# A nanobody against the flavin reductase ActVB

Target, ActVB from Actinomycetes: MQRLQSETDLVPIFKEAMASLAASVTLATSLDEDGEPVGFAASTVISVSMDPPLLLVCQDKSARTHPIFSTCSEFAINLLNEEQRDLAVHFSTPGAKRFAETGFIAGRGGVPVHPDALARVHCGRERTIDAGDHTILLGRVREVDTCDGRPLIYQERGFHRIERVPKVTSDRTKSLRRQPGESVVG

Starting nanobody, numbered sequentially along the chain: DVQLVESGGGLVNPGGSLRLSCAASGRNFSKSRFGWFRQAPGKEREFVVAIDPDGTSPDAVSLEGRFTISRDNAKNTVYLQINSLRPEDTAVYYCASVYGFGFFFGLKESDFDYWGQGTLVTVSS

This is the structural model for those sequences.
């Protein structure tokens, strides 16, 4: 008789593995039906295609913003710089006024964007895809603004800065292993 | 397995202060998110405050900063300091934890894997 591992055992191990996956912190922003700003913090933004230019972001089906982003025509992705940790925390705090005195300005179509973000990526909503307890929101990229800076990173339930891995040597023989010496005995 | 045991609840006068403790056993204490939730009579359990391994401490804005979480990794213990207590703060307070992958904004009950039994705080009216 073949023994099958429970799916409940799998999820904790999956969470442990995925904790190592570093991701840039972003704020997804849009307008509700009344034209009021809405948004959520996300670390699940992926570039999907260059022709056409597409990205995706994942949104929790239980979030209060989910119905708005599922039907909005436009949204923006704000890639945060390393100095914007407090904004990310504020934006993610239950009951916080996310857009009051937080530095957002009106972007394309009135969609809020943050001028200090590393990048502001304006998207038309291309489609949505049901994915278990989340919805994948696929966006057609229509306008991009960038500025200099370094990204805010989330990994192991913490915020991080990145550092470039320095080049240690250019000596090719130090980066290669020689074949073990061959026996001269016969 | 992780086990969480709350203590420190009791009867307190309005305007008073109380410190709750959550003793944690099991692995991954220093790498876990801890949170405090509360459930008032007749209400759904609600988020109060959380603390991450890096010290980030999101809290519910409606509580006006009166609730402060801290952690002591050497003692595997999480604390909730409650100040300026009001009768509305009467509730069972629960410690919760989660290890591993998660979104920063995941502060719902379903985002936490382990739960204590709760400790009752009663604020006299």
């Amino acid at each position: 008789m073949q023994r099958l591992q429970s799916e409940t055992d799998l999820v904790p191990i999956f969470k442990e593995a995925m904790a190592s996956l570093a991701a840039s912190v972003t704020l997804a922003t849009s307008l509700d039906e009344d034209g009021e700003p809405v948004g959520f913090a996300a670390s699940t933004v992926i570039s999907v295609s260059m022709d056409p230019p597409l990205l995706l972001v994942c949104q929790d089906k239980s979030a209060r913003t989910h119905p708005i982003f599922s039907t909005c025509s436009e949204f923006a992705i704000n890639l945060l710089n390393e100095e914007q940790r407090d904004l990310a925390v504020h934006f993610s705090t239950p009951g916080a006024k996310r857009f009051a005195e937080t530095g957002f300005i009106a972007g394309r179509g009135g969609v809020p964007v943050h001028p200090d973000a590393l990048a502001r990526v304006h998207c038309g909503r291309e489609r949505t895809i049901d994915a278990g307890d989340h919805t994948i929101l696929l966006g057609r990229v229509r306008e991009v603004d960038t500025c200099d800076g370094r990204p805010l990173i989330y990994q192991e339930r913490g915020f991080h800065r990145i550092e470039r891995v320095p080049k240690v040597t250019s000596d090719r023989t130090k980066s290669l292993r020689r074949q073990p010496g061959e026996s001269v005995v016969g | 397995d992780v086990q969480l045991v709350e203590s420190g609840g009791g009867l307190v006068n309005p305007g008073g202060s109380l410190r709750l403790s959550c003793a944690a056993s099991g692995r991954n204490f220093s790498k876990s998110r801890f949170g405090w939730f509360r459930q008032a009579p007749g209400k759904e359990r609600e988020f109060v405050v959380a603390i991450d391994p890096d010290g980030t401490s999101p809290d519910a804005v409606s509580l006006e900063g009166r609730f402060t979480i801290s952690r002591d990794n050497a003692k595997n213990t999480v604390y909730l300091q409650i100040n300026s207590l009001r009768p509305e703060d009467t509730a069972v307070y629960y410690c919760a934890s989660v290890y591993g992958f998660g979104f920063f904004f995941g502060l719902k009950e379903s985002d936490f894997d382990y739960w204590g039994q709760g400790t009752l705080v009663t604020v006299s009216s």

All structures and binding outcomes here are computed, not measured.

## CDR3 and the neighbouring loops

Round 1. If you change the binder's tyrosine 99 to leucine, phenylalanine 101 to tyrosine and phenylalanine 104 to valine, predicted binding goes down. No reliable pose emerges. In the starting design, which stays the reference, these positions touch target Glu16, Lys15, Met18, Tyr154 and Phe159, so shrinking two of the rings may sacrifice useful packing.

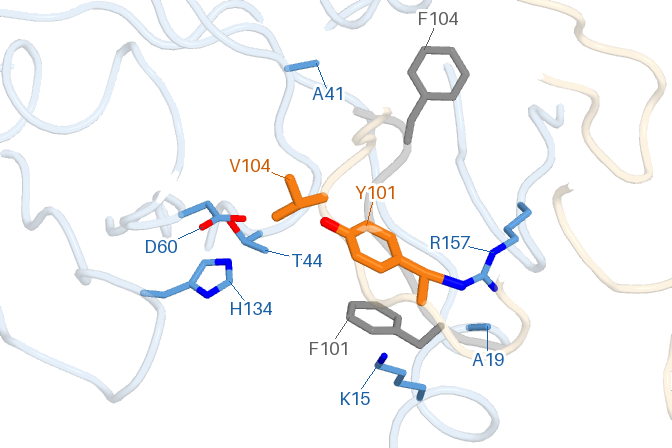
Binder Phe101 to tyrosine and Phe104 to valine near target Lys15, Thr44 and Arg157, with old side chains gray, new ones orange and target residues blue. Dashes in these pictures mark polar contacts in a single prediction; the text goes by what most predictions agree on, which may be fewer bonds.

Round 2. Changing aspartate 52 to tryptophan, glycine 100 to aspartate, phenylalanine 101 to tyrosine and glycine 106 to glutamate should make binding tighter. The pose shifts. Trp52 packs against target Val89, Ser92 and Tyr154, where aspartate made little contact, and Asp100 hydrogen-bonds to that same tyrosine. Tyr101 still rests on target Lys15 but loses its backbone hydrogen bonds, while Glu106 only grazes the surface. The extra contact around target Tyr154 plausibly helps, and this variant becomes the reference.

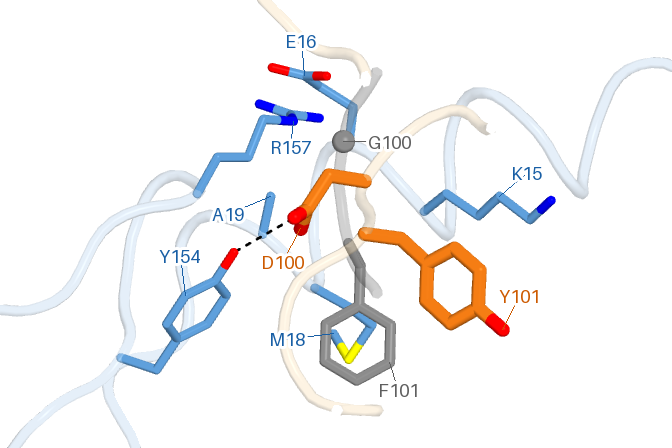
Binder Phe101 to tyrosine and Gly100 to aspartate, with target Lys15, Tyr154 and Arg157.

Round 3. Carrying arginine 33 to glutamine and leucine 107 to histidine, the binder is predicted to bind better than the reference. Position 33 hardly reaches the target either way. His107, like the leucine, packs on target Pro94 and hydrogen-bonds to target Ser92. The contacts offer no clear explanation, but both changes carry forward.

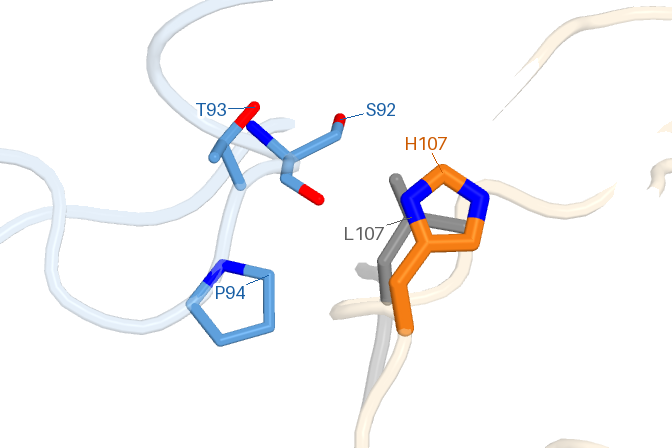
Binder Leu107 to histidine beside target Ser92, Thr93 and Pro94.

Round 4. The variant with aspartate 54 to serine, proline 58 to isoleucine and phenylalanine 104 to arginine, modelled with the target, seems a stronger binder. Ser54 gives up a hydrogen bond to the target's Phe159 backbone, and position 58 moves from target Val89 to Thr93. Arg104 trades a largely hydrophobic pocket for a hydrogen bond to target His134. Binder Phe103 occupies much of that pocket in this new reference, which may make a ring at 104 dispensable.

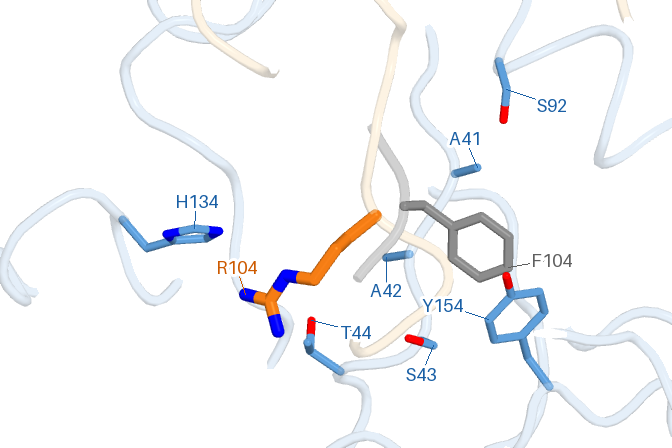
Binder Phe104 to arginine among target Ala41, Ser43, His134 and Tyr154.

## The middle of CDR3 and the flanking positions

Round 5. Changing tyrosine 101 to glutamate, phenylalanine 103 to aspartate and arginine 104 to threonine sharply reduces predicted engagement, and the model finds no dependable pose. In the reference, Phe103 lies among target Val25, Ala41, Ala88, Tyr154 and Phe159, where burying a carboxylate would probably be costly. The ring against target Lys15 and the arginine that reaches target His134 also disappear.

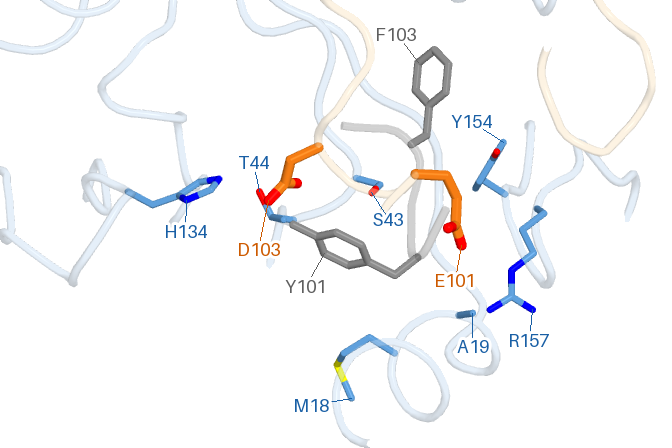
Binder Phe103 to aspartate and Tyr101 to glutamate, overlaid on the reference pose near target Met18, Ser43 and Tyr154.

Round 6. Compared with the reference, phenylalanine 34 to methionine with phenylalanine 105 to tyrosine produces looser predicted binding. Position 34 has no stable target contact, and either ring at 105 only brushes target Ser92. Some packing is even gained elsewhere, so the contacts do not account for the decline. Neither change is kept.

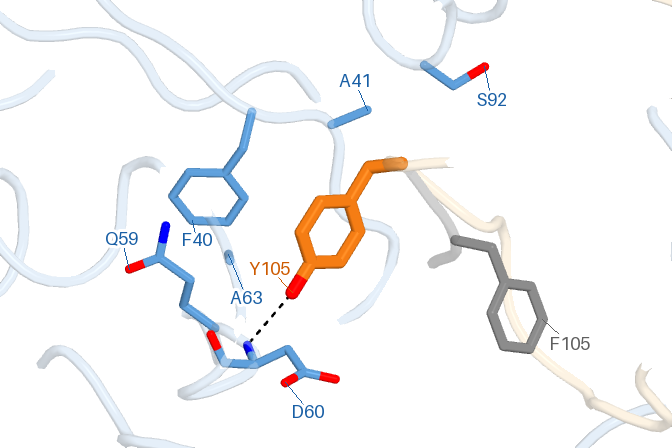
Binder Phe105 to tyrosine near target Phe40, Asp60 and Ser92.

Round 7. If you change serine 54 to tyrosine, glycine 102 to phenylalanine and histidine 107 to threonine, predicted binding drops steeply. Tyr54 gains packing on target Arg157, but Phe102 finds little to hold, and Thr107 loses histidine's hydrogen bond to the target's Ser92 backbone and its packing on Pro94. Binder Trp52 and Asp100 also lose their hydrogen bonds to target Tyr154, suggesting a wider disturbance. The reference stands.

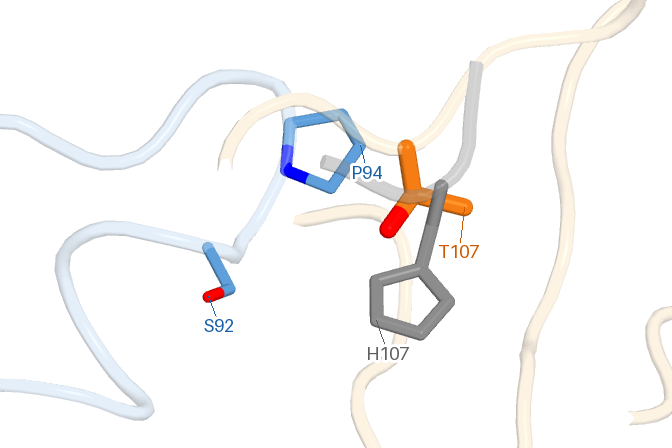
Binder His107 to threonine beside target Ser92 and Pro94.

Round 8. Introducing threonine 56 to glutamate, tyrosine 101 to histidine and phenylalanine 103 to tyrosine should make binding much weaker. No convincing pose remains. Thr56 hydrogen-bonds to target Arg85 in the reference, and offering that arginine an acid does not rescue the set. The pocket around binder Phe103 may have no room for a hydroxyl, though any of these changes could be responsible.

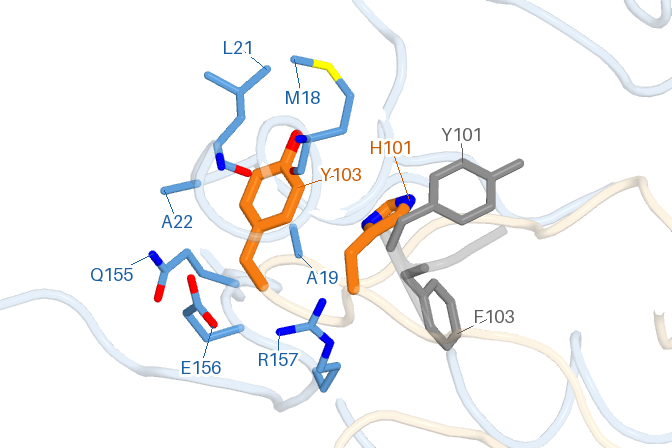
Binder Phe103 to tyrosine and Tyr101 to histidine, overlaid on the reference pose near target Met18, Ala22 and Arg157.

Round 9. Carrying tyrosine 99 to phenylalanine, tyrosine 101 to leucine and glycine 102 to proline, the binder is predicted to bind far worse than the reference. Its placement is uncertain. Tyr99 had hydrogen bonds to target Glu16 and Arg157, which may depend on its hydroxyl. Leucine removes the ring against target Lys15, and proline could forbid a bend that glycine allows.

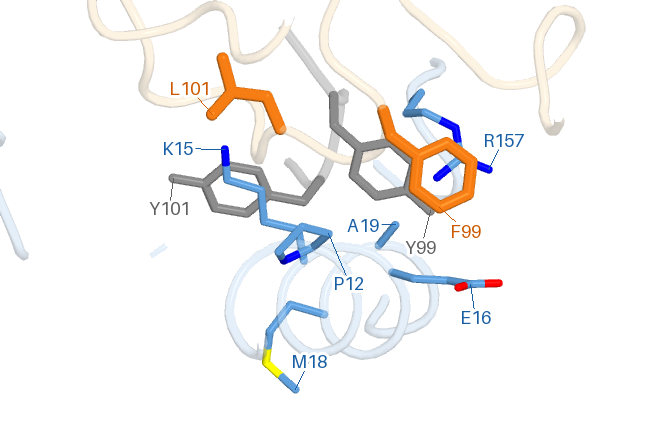
Binder Tyr99 to phenylalanine and Tyr101 to leucine near target Lys15, Glu16 and Arg157.

Round 10. The modelled variant with serine 54 to aspartate, aspartate 100 to glutamate, glycine 102 to histidine and phenylalanine 103 to asparagine seems a much weaker binder. Asp54 recovers its bond to the target's Phe159 backbone, and His102 contributes little contact. The longer Glu100 forms a salt bridge with target Lys15 but leaves Tyr154, while Asn103 keeps only Tyr154 from the pocket. The polar gains apparently cannot replace the lost packing, and the reference stays.

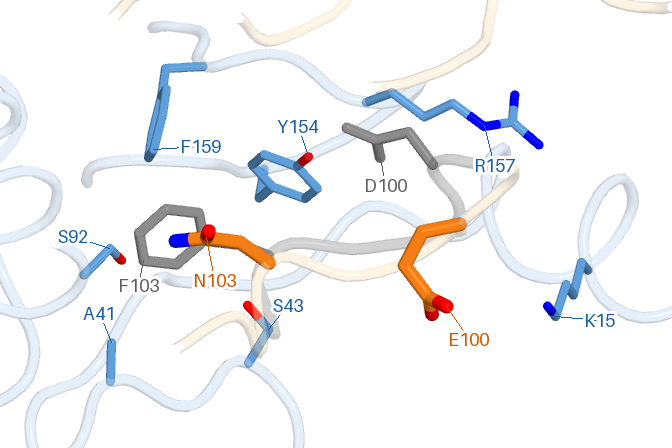
Binder Phe103 to asparagine and Asp100 to glutamate, with target Lys15, Tyr154 and Phe159.

## CDR2 and its surroundings

Round 11. Changing serine 32 to alanine, threonine 56 to isoleucine and phenylalanine 105 to tyrosine improves predicted engagement. Ile56 exchanges a hydrogen bond to target Arg85 for packing on that residue and target Phe159, a sensible match for a nonpolar side chain. Ala32 makes no lasting contact and Tyr105 remains peripheral. Elsewhere, binder Arg27 gains a salt bridge to target Glu16 as Tyr99 loses its hydrogen bond there. This becomes the reference.

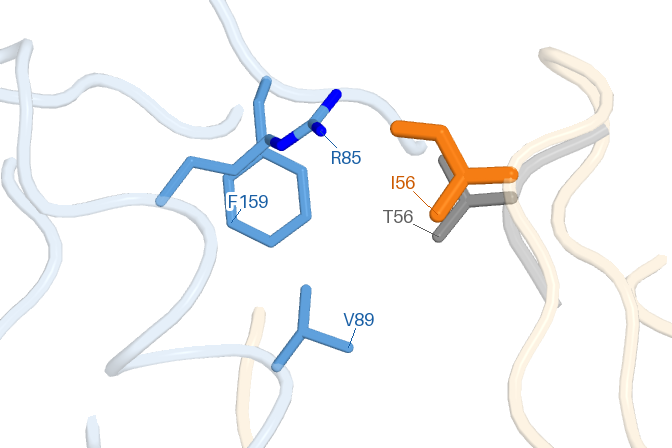
Binder Thr56 to isoleucine beside target Arg85, Val89 and Phe159.

Round 12. Against the reference, isoleucine 56 to threonine with tyrosine 105 to glycine produces looser predicted binding. Thr56 only skims target Arg85 and no longer packs on target Phe159, while position 105 remains marginal. This supports a role for isoleucine, although glycine could also loosen CDR3. Both changes are dropped.

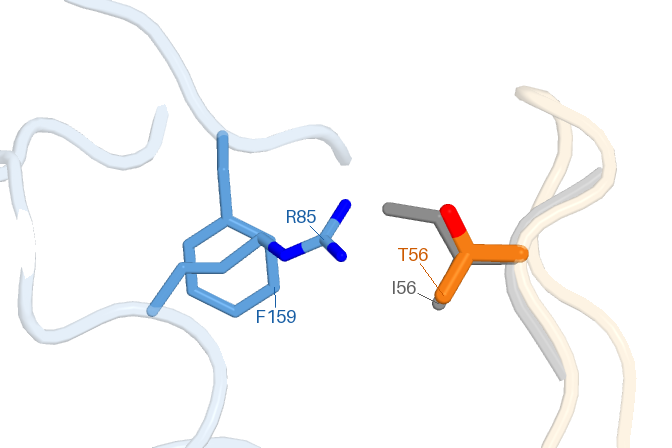
Binder Ile56 to threonine beside target Arg85 and Phe159.

## Along CDR3

Round 13. If you change tyrosine 101 to isoleucine, glutamate 106 to leucine and aspartate 113 to serine, predicted binding falls sharply. The complex has no trustworthy pose. In the reference, Glu106 forms a salt bridge with target Arg64, Asp113 pairs with target Lys15, and Tyr101 covers target Lys15 and Met18. Losing both acids and the ring plausibly removes too much support.

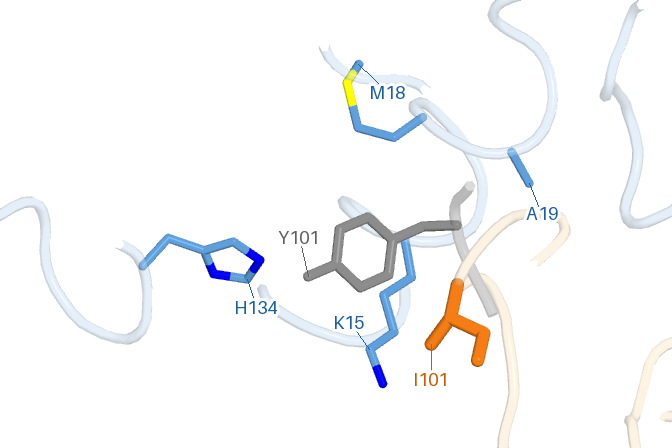
Binder Tyr101 to isoleucine, overlaid on the reference pose near target Lys15, Met18 and Ala19.

Round 14. Introducing glutamate 106 to tryptophan and lysine 108 to asparagine should make binding far weaker, and no pose can be assigned with confidence. Tryptophan cannot supply the charge that pairs with target Arg64, and asparagine may be too short to keep lysine's hydrogen bond to target Ser62. The reference holds.

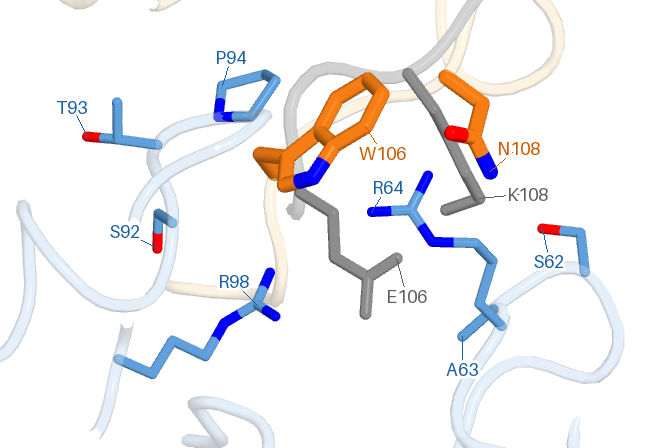
Binder Glu106 to tryptophan and Lys108 to asparagine near target Ser62, Ala63 and Arg64.

Round 15. Carrying aspartate 100 to glutamate, tyrosine 101 to histidine, glycine 102 to threonine and tyrosine 105 to arginine, the binder is expected to bind much worse than the reference. No settled pose appears. Lengthening Asp100 may spoil its fit against target Tyr154 and Arg157, and branched threonine may strain the loop.

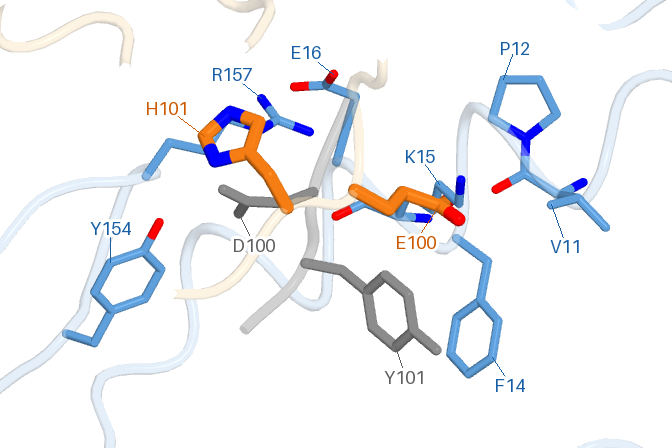
Binder Asp100 to glutamate and Tyr101 to histidine, overlaid on the reference pose near target Lys15, Tyr154 and Arg157.

Round 16. The variant with tyrosine 101 to histidine, glycine 102 to valine and arginine 104 to serine, modelled with the target, seems far weaker. His101 keeps target Lys15 and Met18 and adds Ala19, while Val102 packs on target Thr44. Ser104, however, loses the hydrogen bond to target His134. That loss or backbone strain may matter, but the contacts alone hardly explain so large a drop.

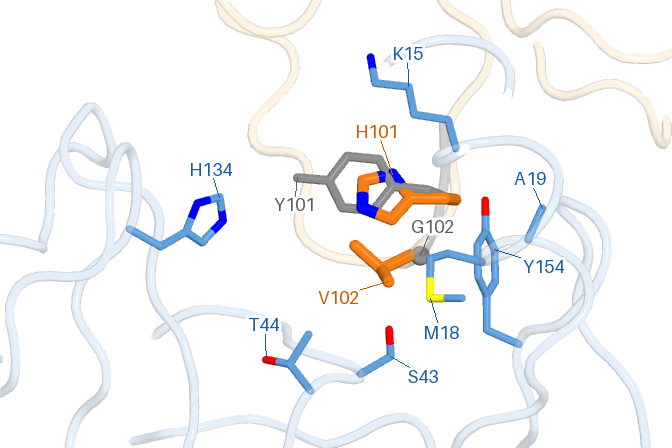
Binder Tyr101 to histidine and Gly102 to valine near target Lys15, Met18 and Thr44.

## The whole interface

The best design comes from round 11 and retains the changes of rounds 2, 3 and 4. It has a confidently modelled interface and is predicted to bind far better than the start.

Final sequence: DVQLVESGGGLVNPGGSLRLSCAASGRNFSKAQFGWFRQAPGKEREFVVAIWPSGISIDAVSLEGRFTISRDNAKNTVYLQINSLRPEDTAVYYCASVYDYGFRYEHKESDFDYWGQGTLVTVSS

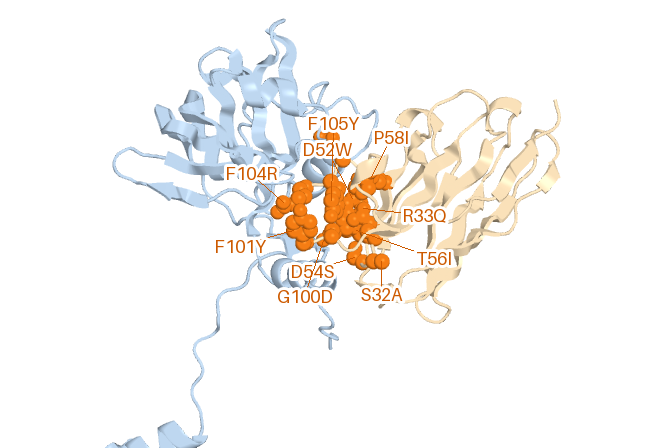
The final complex, with the target pale blue, the binder pale orange and side chains that differ from the start as orange spheres.

Changes always came in groups, so individual preferences are inferences. The predictions favor a nonpolar ring, binder Phe103, in the pocket lined by target Val25, Ala41, Ala88, Tyr154 and Phe159. Nearby, they favor bulky Trp52 and short, acidic Asp100 hydrogen-bonding to target Tyr154, aromatic Tyr101 over target Lys15 and Met18, and hydrophobic Ile56 against target Arg85 and Phe159.

Around this core, they favor matched polar partners: binder Glu106 with target Arg64, Asp113 with target Lys15, Arg27 and Lys31 with target Glu16, Arg104 with target His134, His107 with the target's Ser92 backbone, and Lys108 with target Ser62.

The binder changes to avoid are polar replacements at 103, any side chain at Gly102, a longer acid at 100, loss of the acid at 106, and histidine, acidic or aliphatic residues at 101. Every variant containing one of these is predicted to bind far worse.